# Refining a nanobody against dihydroneopterin aldolase

The target is 7,8-dihydroneopterin aldolase from an Actinomycetes bacterium: MDRITIRGLVARTSVGVSTEERARPQTVVIDIVIEADLAPAGRSDDLADTISYSEVTAEVAGLVASSSASLLEHLAERIATELLARHDARNVVVEIGKEPPPVPQDVAGISVRIERPGAPEV

The starting binder is a 124-residue nanobody: QVQLVESGGGLVQAGGSLRLSCAASGRTDSIILMGWFRQAPGKEREFVAAIVLSRGSTYYADSVKGRFTISRDNAKNTVYLQMNSLKPEDTAVYYCAAWDKNRIVFLFPDADYWGQGTQVTVSS

This is the structural model for those sequences.
Amino acid sequence: MDRITIRGLVARTSVGVSTEERARPQTVVIDIVIEADLAPAGRSDDLADTISYSEVTAEVAGLVASSSASLLEHLAERIATELLARHDARNVVVEIGKEPPPVPQDVAGISVRIERPGAPEV
Amino acid sequence: QVQLVESGGGLVQAGGSLRLSCAASGRTDSIILMGWFRQAPGKEREFVAAIVLSRGSTYYADSVKGRFTISRDNAKNTVYLQMNSLKPEDTAVYYCAAWDKNRIVFLFPDADYWGQGTQVTVSS
Repeated sequence: MDRITIRGLVARTSVGVSTEERARPQTVVIDIVIEADLAPAGRSDDLADTISYSEVTAEVAGLVASSSASLLEHLAERIATELLARHDARNVVVEIGKEPPPVPQDVAGISVRIERPGAPEV
Repeated sequence: QVQLVESGGGLVQAGGSLRLSCAASGRTDSIILMGWFRQAPGKEREFVAAIVLSRGSTYYADSVKGRFTISRDNAKNTVYLQMNSLKPEDTAVYYCAAWDKNRIVFLFPDADYWGQGTQVTVSS
């Protein structure tokens, strides 16, 4: 399946279980994969035949900026739902990690990754 | 290489309305998102609203949903913030912000371009 990949979108968001935690912005790193048929755009060189990665990044940035969530899973779900609602995608993968890792051990990273298929019409 | 100029701030009674404008000039063809932040004295700058210029998708902080509306006029390279039902806690300097599609990494809540800010004061 053809894909558009956005790697390493760095944002600050209010994610956490406490009101105090949510009141302080935290840094997250977001990776997005959008699976879609890119052959039409490859043939036509027409932006109308593809999913615009600049629009996707703007939508994700706006959604992250406006969100207050307890869990990274919820933020990832909102991103995936939004992208599927706005774009003709077969599948969306969203991975979000906190920077730095929210544990005392020397861990390279901790993240949540979800995958959501587009709803087929019956 | 992009300049943002805010206008429309001022003093208003609680329950009143104001409309902020932000005009973008310069090399604006790469700007993909515009929005508003605000900063009250002694507080950190907080997100208020944003609009995706191509599709018109809008995003709002929970504290302003239902009261504030962001809109755009792409022909004028201008975004607006209609602020209704204003409360004293909305008192802040409001900053226009813009994001450039040529950035490799977004550092939210930082933006690529900022206006100088416009004061909004809501009296009780």

The site combines a target helix, spanning S54 to S66, with nearby E82 and R86 and a strand carrying V10 to R12. The binder's CDR1 and CDR2 loops meet the helix, while CDR3 reaches both helix and strand. Numbering is sequential along each chain, not by an antibody scheme. All structures and binding effects here are computed, and none has been tested experimentally.

## Round 1: L to D at position 33, V to I at position 52

Binder L33 grazes target A58, A61 and G62, and V52 rests on A58 and E59. For this variant, predicted affinity declines sharply. No reliable pose emerges. Burying a charge against small nonpolar residues may be costly, though the larger I52 could also crowd the helix.

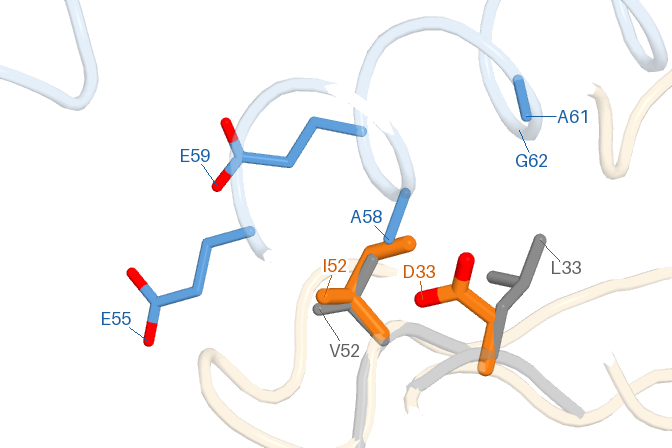
V to I at 52 and L to D at 33, overlaid on the earlier pose near target A58, E59 and A61, with old side chains gray, new ones orange and target residues blue. Each close-up shows one of several predicted models, with close polar atoms joined by dashes; the text follows the consensus of the predictions, so the two can differ.

## Round 2: Y to F at position 59, V to F at position 105

Binder Y59 lies against target E59, G62 and L63 and hydrogen-bonds to E82, while V105 contacts V10. In silico, affinity falls below that of the current lead, still the starting design. F59 keeps the packing and reaches R86, and F105 still meets V10. The missing hydroxyl, and with it the E82 bond, may explain the decline. Binder R55 also loses its salt bridge to target E59.

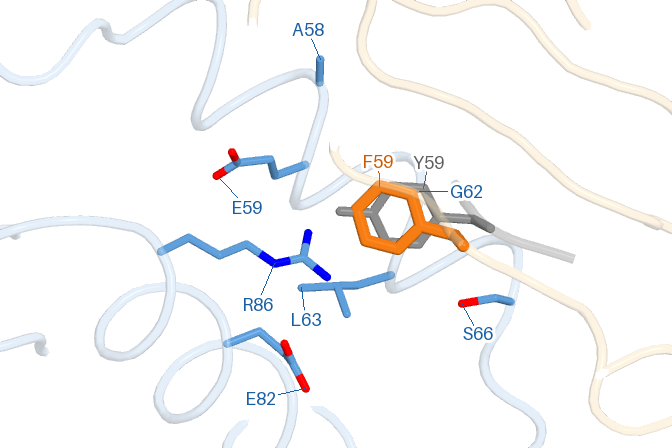
Y to F at 59, with target E59, L63, E82 and R86.

## Round 3: L to I at position 33, S to D at position 57

Binder L33 lightly touches the helix, and S57 hydrogen-bonds to target R86. The replacements seem to strongly disfavor complex formation in the model, which cannot place the variant with confidence. D57 could pair with R86, but target E59 nearby might repel it. The altered branching of I33 is another possible cause.

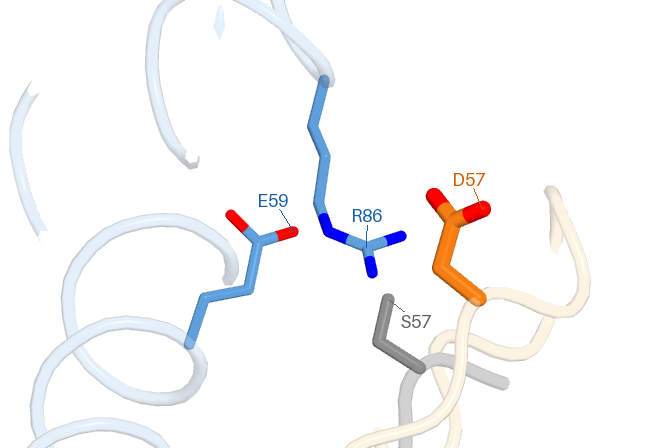
S to D at 57, with target E59 and R86.

## Round 4: R to S at position 55, N to D at position 102

Binder R55 forms salt bridges with target E55 and E59, packs against E55 and H87, and hydrogen-bonds to the R86 backbone. N102 has no stable contact. Against the current lead, this pair likely wins on predicted binding, and both replacements carry forward.

S55 keeps only the packing with E55, binder S54 loses its own packing there, and D102 makes no lasting contact. The contacts do not explain the gain. Exposed salt bridges may barely repay the cost of immobilizing and desolvating a long side chain, or D102 may act indirectly.

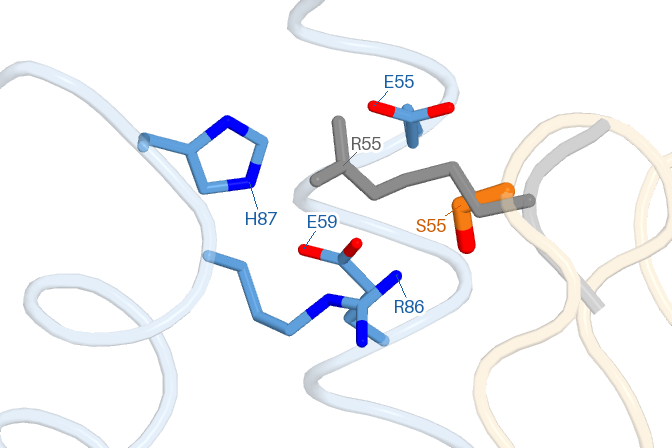
R to S at 55, with target E55, E59, R86 and H87.

## Round 5: S to E at position 57, L to I at position 107

Binder S57 hydrogen-bonds to target R86, and L107 brushes V10. For this variant, computed affinity declines. E57 gains a salt bridge with R86, and I107 packs against R12. Neither contact accounts for the loss, but a new charge pair evidently does not guarantee a better prediction.

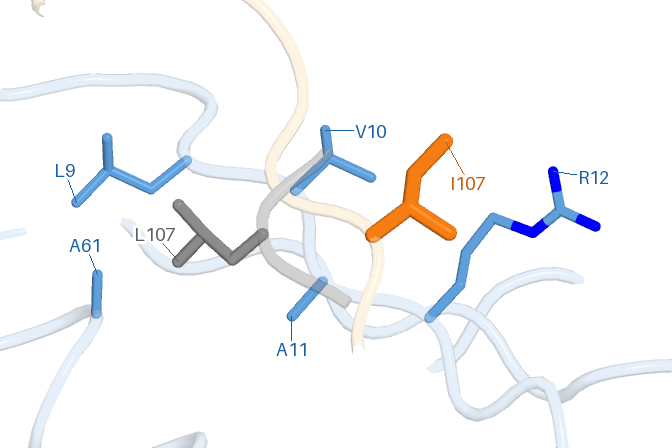
L to I at 107, with target V10, A11, R12 and A61.

## Round 6: R to L at position 103, F to Y at position 106

Binder R103 has no persistent contact, and F106 skims target V10 and R12. In silico, affinity is on par with the current lead, which is retained. Y106 packs against V10, while L103 stays unengaged. Binder K101 and P109 gain contacts with target S54 and R12, respectively. The similar size of Y and F may make them interchangeable here.

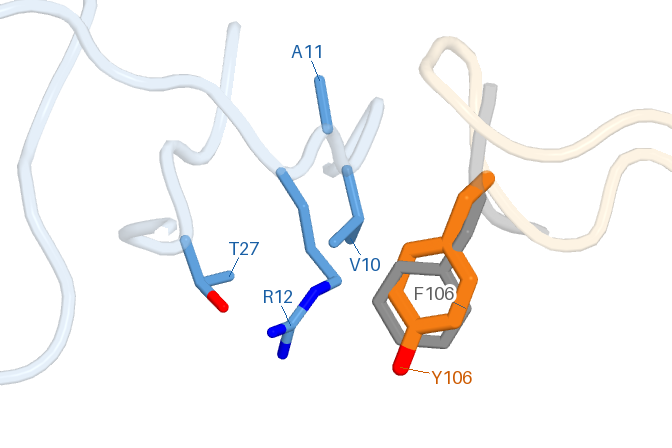
F to Y at 106, with target V10, A11 and R12.

## Round 7: S to A at position 54, S to R at position 55

Binder S54 hydrogen-bonds to target E55, and S55 packs against it. Relative to the current lead, the pair seems to strongly disfavor modeled complex formation. R55 recovers its E55 salt bridge and its bond to the R86 backbone, but A54, lacking a hydroxyl, only grazes E55. With round 4, this suggests that small polar residues suit this turn, although neither replacement is isolated.

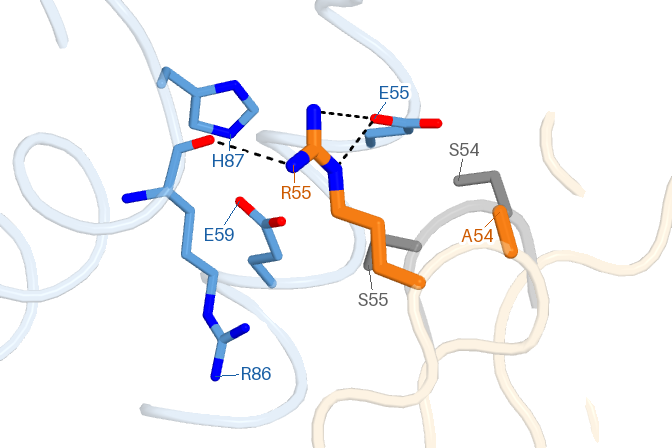
S to R at 55 and S to A at 54, with target E55, E59 and R86.

## Round 8: S to G at position 57, Y to K at position 59

Binder S57 bonds to target R86, while Y59 covers E59, G62 and L63 and bonds to E82. The variant likely loses heavily on predicted binding. It has no dependable pose. G offers R86 no side chain, and flexible K probably cannot cover the helix as a flat ring does.

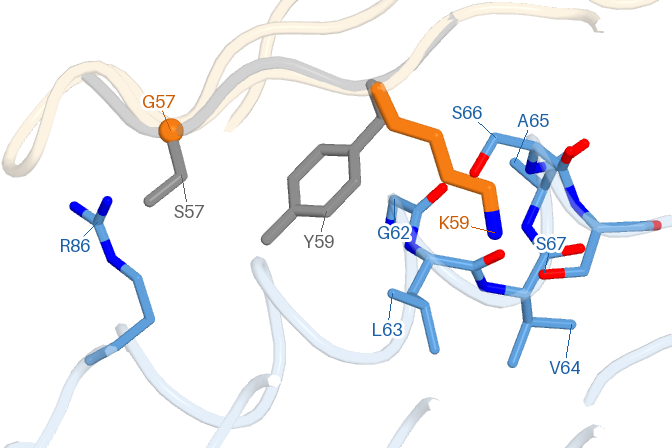
Y to K at 59 and S to G at 57, overlaid on the earlier pose near target G62, L63 and R86.

## Round 9: Y to L at position 59, F to W at position 106

Binder Y59 bridges the target helix and E82, and F106 lightly touches V10 and R12. Predicted affinity drops steeply, and the binding geometry is uncertain. L59 lacks both ring and hydroxyl, while W106 may be too bulky beside the strand.

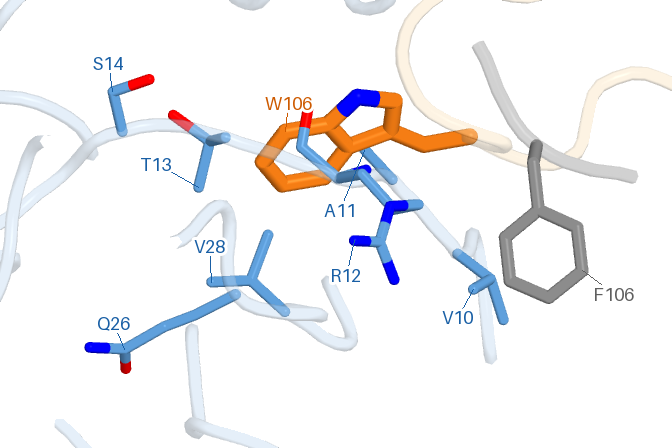
F to W at 106, overlaid on the earlier pose near target V10, A11 and R12.

## Round 10: S to Y at position 57, L to F at position 107

Binder S57 bonds to target R86, and L107 just reaches V10. In silico, affinity declines relative to the current lead. Y57 packs against E59 and R86 without the hydrogen bond, and F107 meets R12. The bond to target E55 passes from binder S54 to S55, and binder E44 gains a salt bridge with target R22. These shifts suggest that the added bulk disturbs the fit.

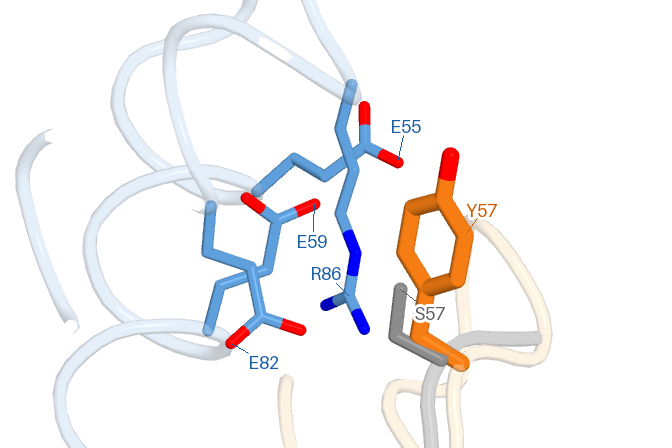
S to Y at 57, with target E55, E59 and R86.

## Round 11: Y to L at position 59, F to W at position 108

Binder Y59 lies along the helix and bonds to target E82, while F108 rests on A65. The pair seems to weigh heavily against complex formation in the model, and no trustworthy pose results. L59, shared with round 9, is a suspect, but W108 may also overfill the space between helix and strand.

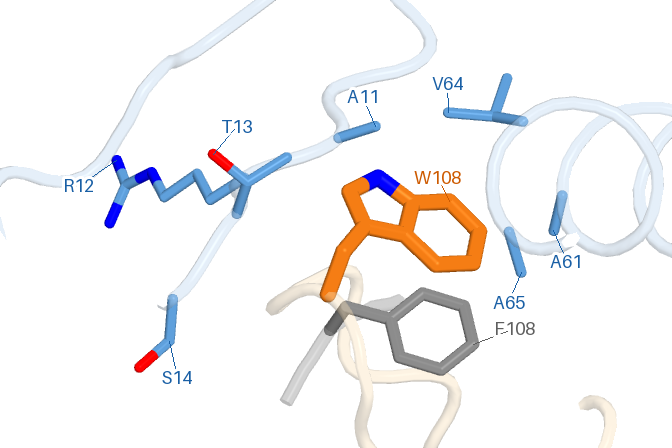
F to W at 108, with target R12, A61 and A65.

## Round 12: Y to F at position 59, F to G at position 108

Again the starting points are binder Y59, bonded to target E82, and F108, packed against A65. This variant likely loses on computed binding. F59 keeps its helix contacts and reaches R86 but forfeits the E82 bond. G108 leaves A65 and only brushes R12, and binder S57 loses its R86 bond. Both F59 variants keep a pose, unlike those with L or K, suggesting that the ring helps seat the binder.

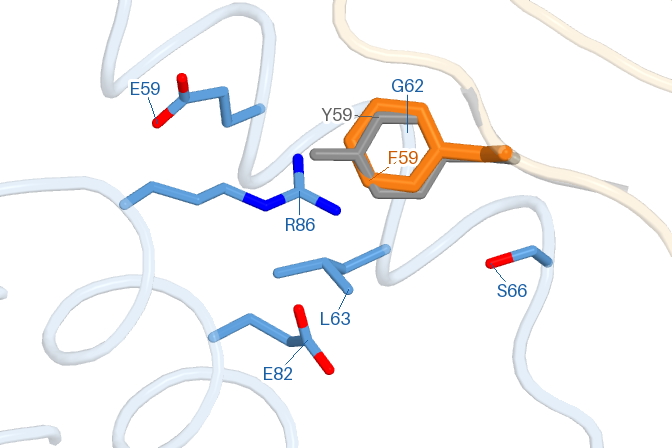
Y to F at 59, with target G62, L63, E82 and R86.

## Round 13: L to I at position 33, F to I at position 108

Binder L33 grazes target A58, A61 and G62, and F108 covers A65. Predicted affinity declines greatly, leaving no convincing pose. Isoleucine branches close to the backbone and may fit either place poorly. All three variants replacing L33 behave this way, hinting that it matters more than its light contacts imply.

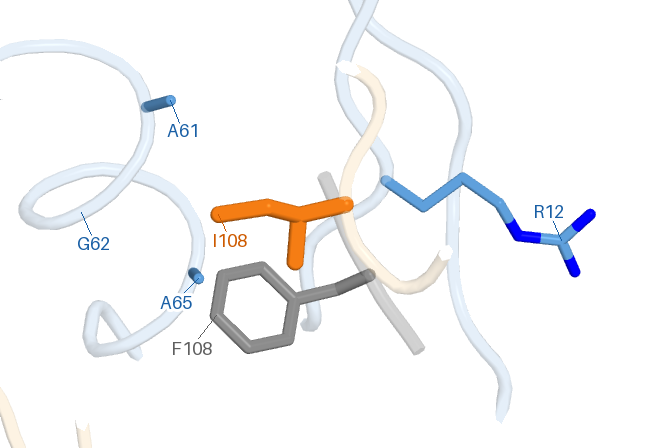
F to I at 108, with target R12, A61 and A65.

## Round 14: F to L at position 106, L to F at position 107

Binder F106 skims target V10 and R12, and L107 brushes V10. In silico, affinity roughly matches the current lead, which stays. L106 packs against A61 and forms a backbone hydrogen bond with V10, while F107 grazes R12. Backbone pairing needs no particular side chain, which may let the loop accommodate this hydrophobic swap.

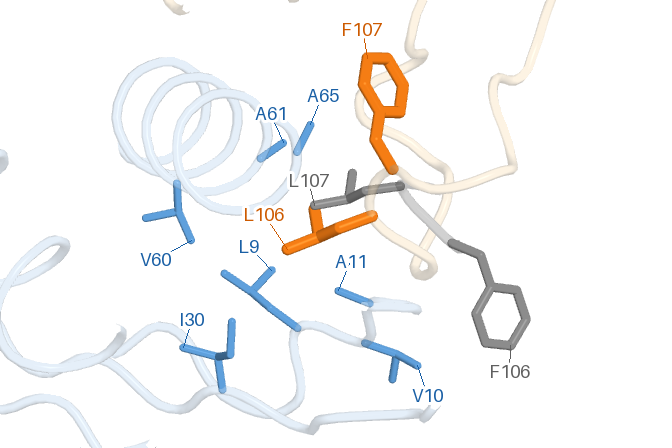
F to L at 106 and L to F at 107, with target V10, A11 and A61.

## Round 15: W to L at position 99, R to L at position 103

Neither binder W99 nor R103 contacts the target consistently. Relative to the current lead, the pair seems to strongly favor modeled complex formation, and both replacements carry forward.

L99 just touches target A61, and L103 has no stable contact. The notable changes lie elsewhere: binder L107 gains a backbone hydrogen bond with target V10, and D110 a salt bridge with R12. Removing the bulky W may let CDR3 settle against the strand. L103 brought no gain alongside Y106 in round 6, which points toward L99 without isolating it.

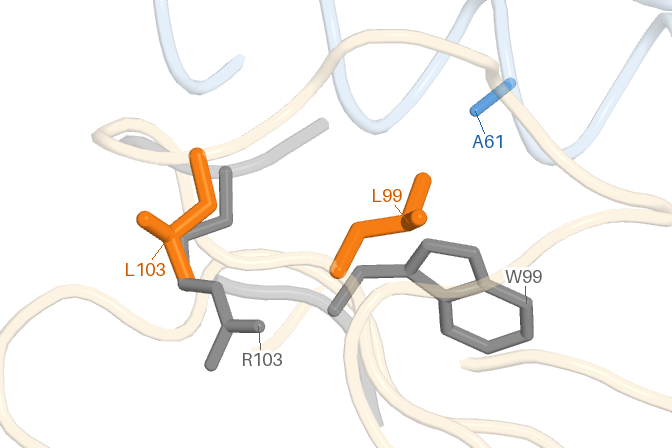
W to L at 99 and R to L at 103, with target A61.

## Round 16: L to I at position 99, P to F at position 109

Binder L99 grazes target A61, and P109 grazes R12. Against the new lead, the variant likely loses on predicted binding. I99 still brushes A61, and F109 packs against R12 and P25. However, binder I32, F106 and L107 lose packing with target T57, R12 and A61, respectively. Losing proline's rigidity, or changing the branching at 99, may shift the loop.

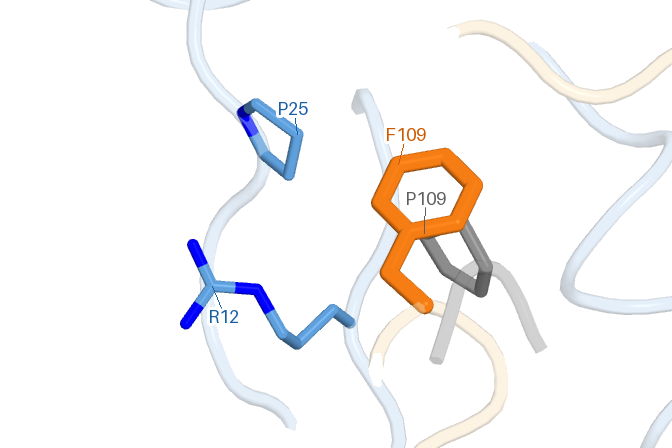
P to F at 109, with target R12 and P25.

## Round 17: F to E at position 106, F to M at position 108

Binder F106 now packs against target V10 and R12, and F108 against A65. Computed affinity declines. E106 contacts R12 without a salt bridge, and M108 only skims R12. Binder L107 gains contact with A11, but D110 loses its R12 salt bridge. The lost nonpolar contacts with V10 and A65 plausibly contribute.

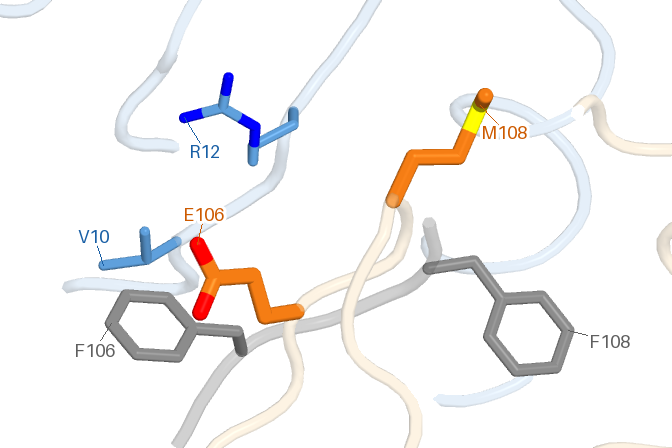
F to M at 108 and F to E at 106, with the old binder overlaid on the new pose near target V10 and R12.

## The final design

The best design comes from round 15 and carries S55, L99, D102 and L103. It has a confidently modeled interface and is predicted to bind far better than the start.

Its sequence is: QVQLVESGGGLVQAGGSLRLSCAASGRTDSIILMGWFRQAPGKEREFVAAIVLSSGSTYYADSVKGRFTISRDNAKNTVYLQMNSLKPEDTAVYYCAALDKDLIVFLFPDADYWGQGTQVTVSS

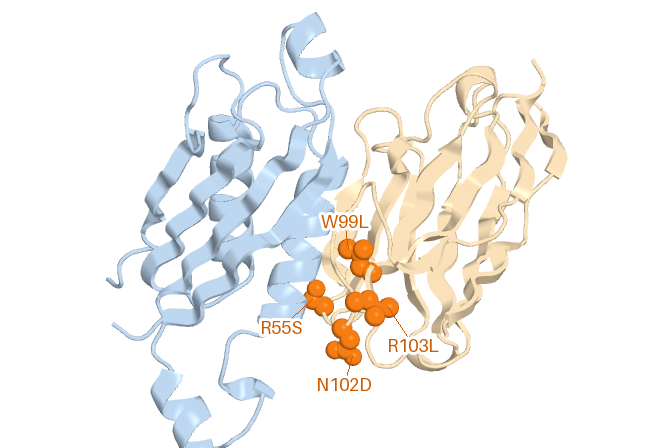
The final complex, with the target pale blue, the binder pale orange and side chains differing from the start as orange spheres.

## What this target wants

Because replacements came in pairs, individual preferences remain inferences. Along the target helix, the predictions favor nonpolar cover: binder I32, L33 and V52 around A58, and aromatic F47 and F108 at A65. Binder Y59 supplies both a ring for G62 and L63 and a hydroxyl for E82. Near target E55 and R86, they favor small hydrogen-bonding serines at binder positions 54, 55 and 57.

At the strand, they favor a CDR3 that pairs its backbone with target V10 through L107 and offers acidic D110 to R12. Position 106 appears to accept F, Y or L, while L at 99 may leave the loop room to settle.

The predictions argue against replacing L33, Y59 or F108, placing acidic or bulky residues at 57, putting W or E at 106, and adding salt bridges at the expense of the surrounding fit.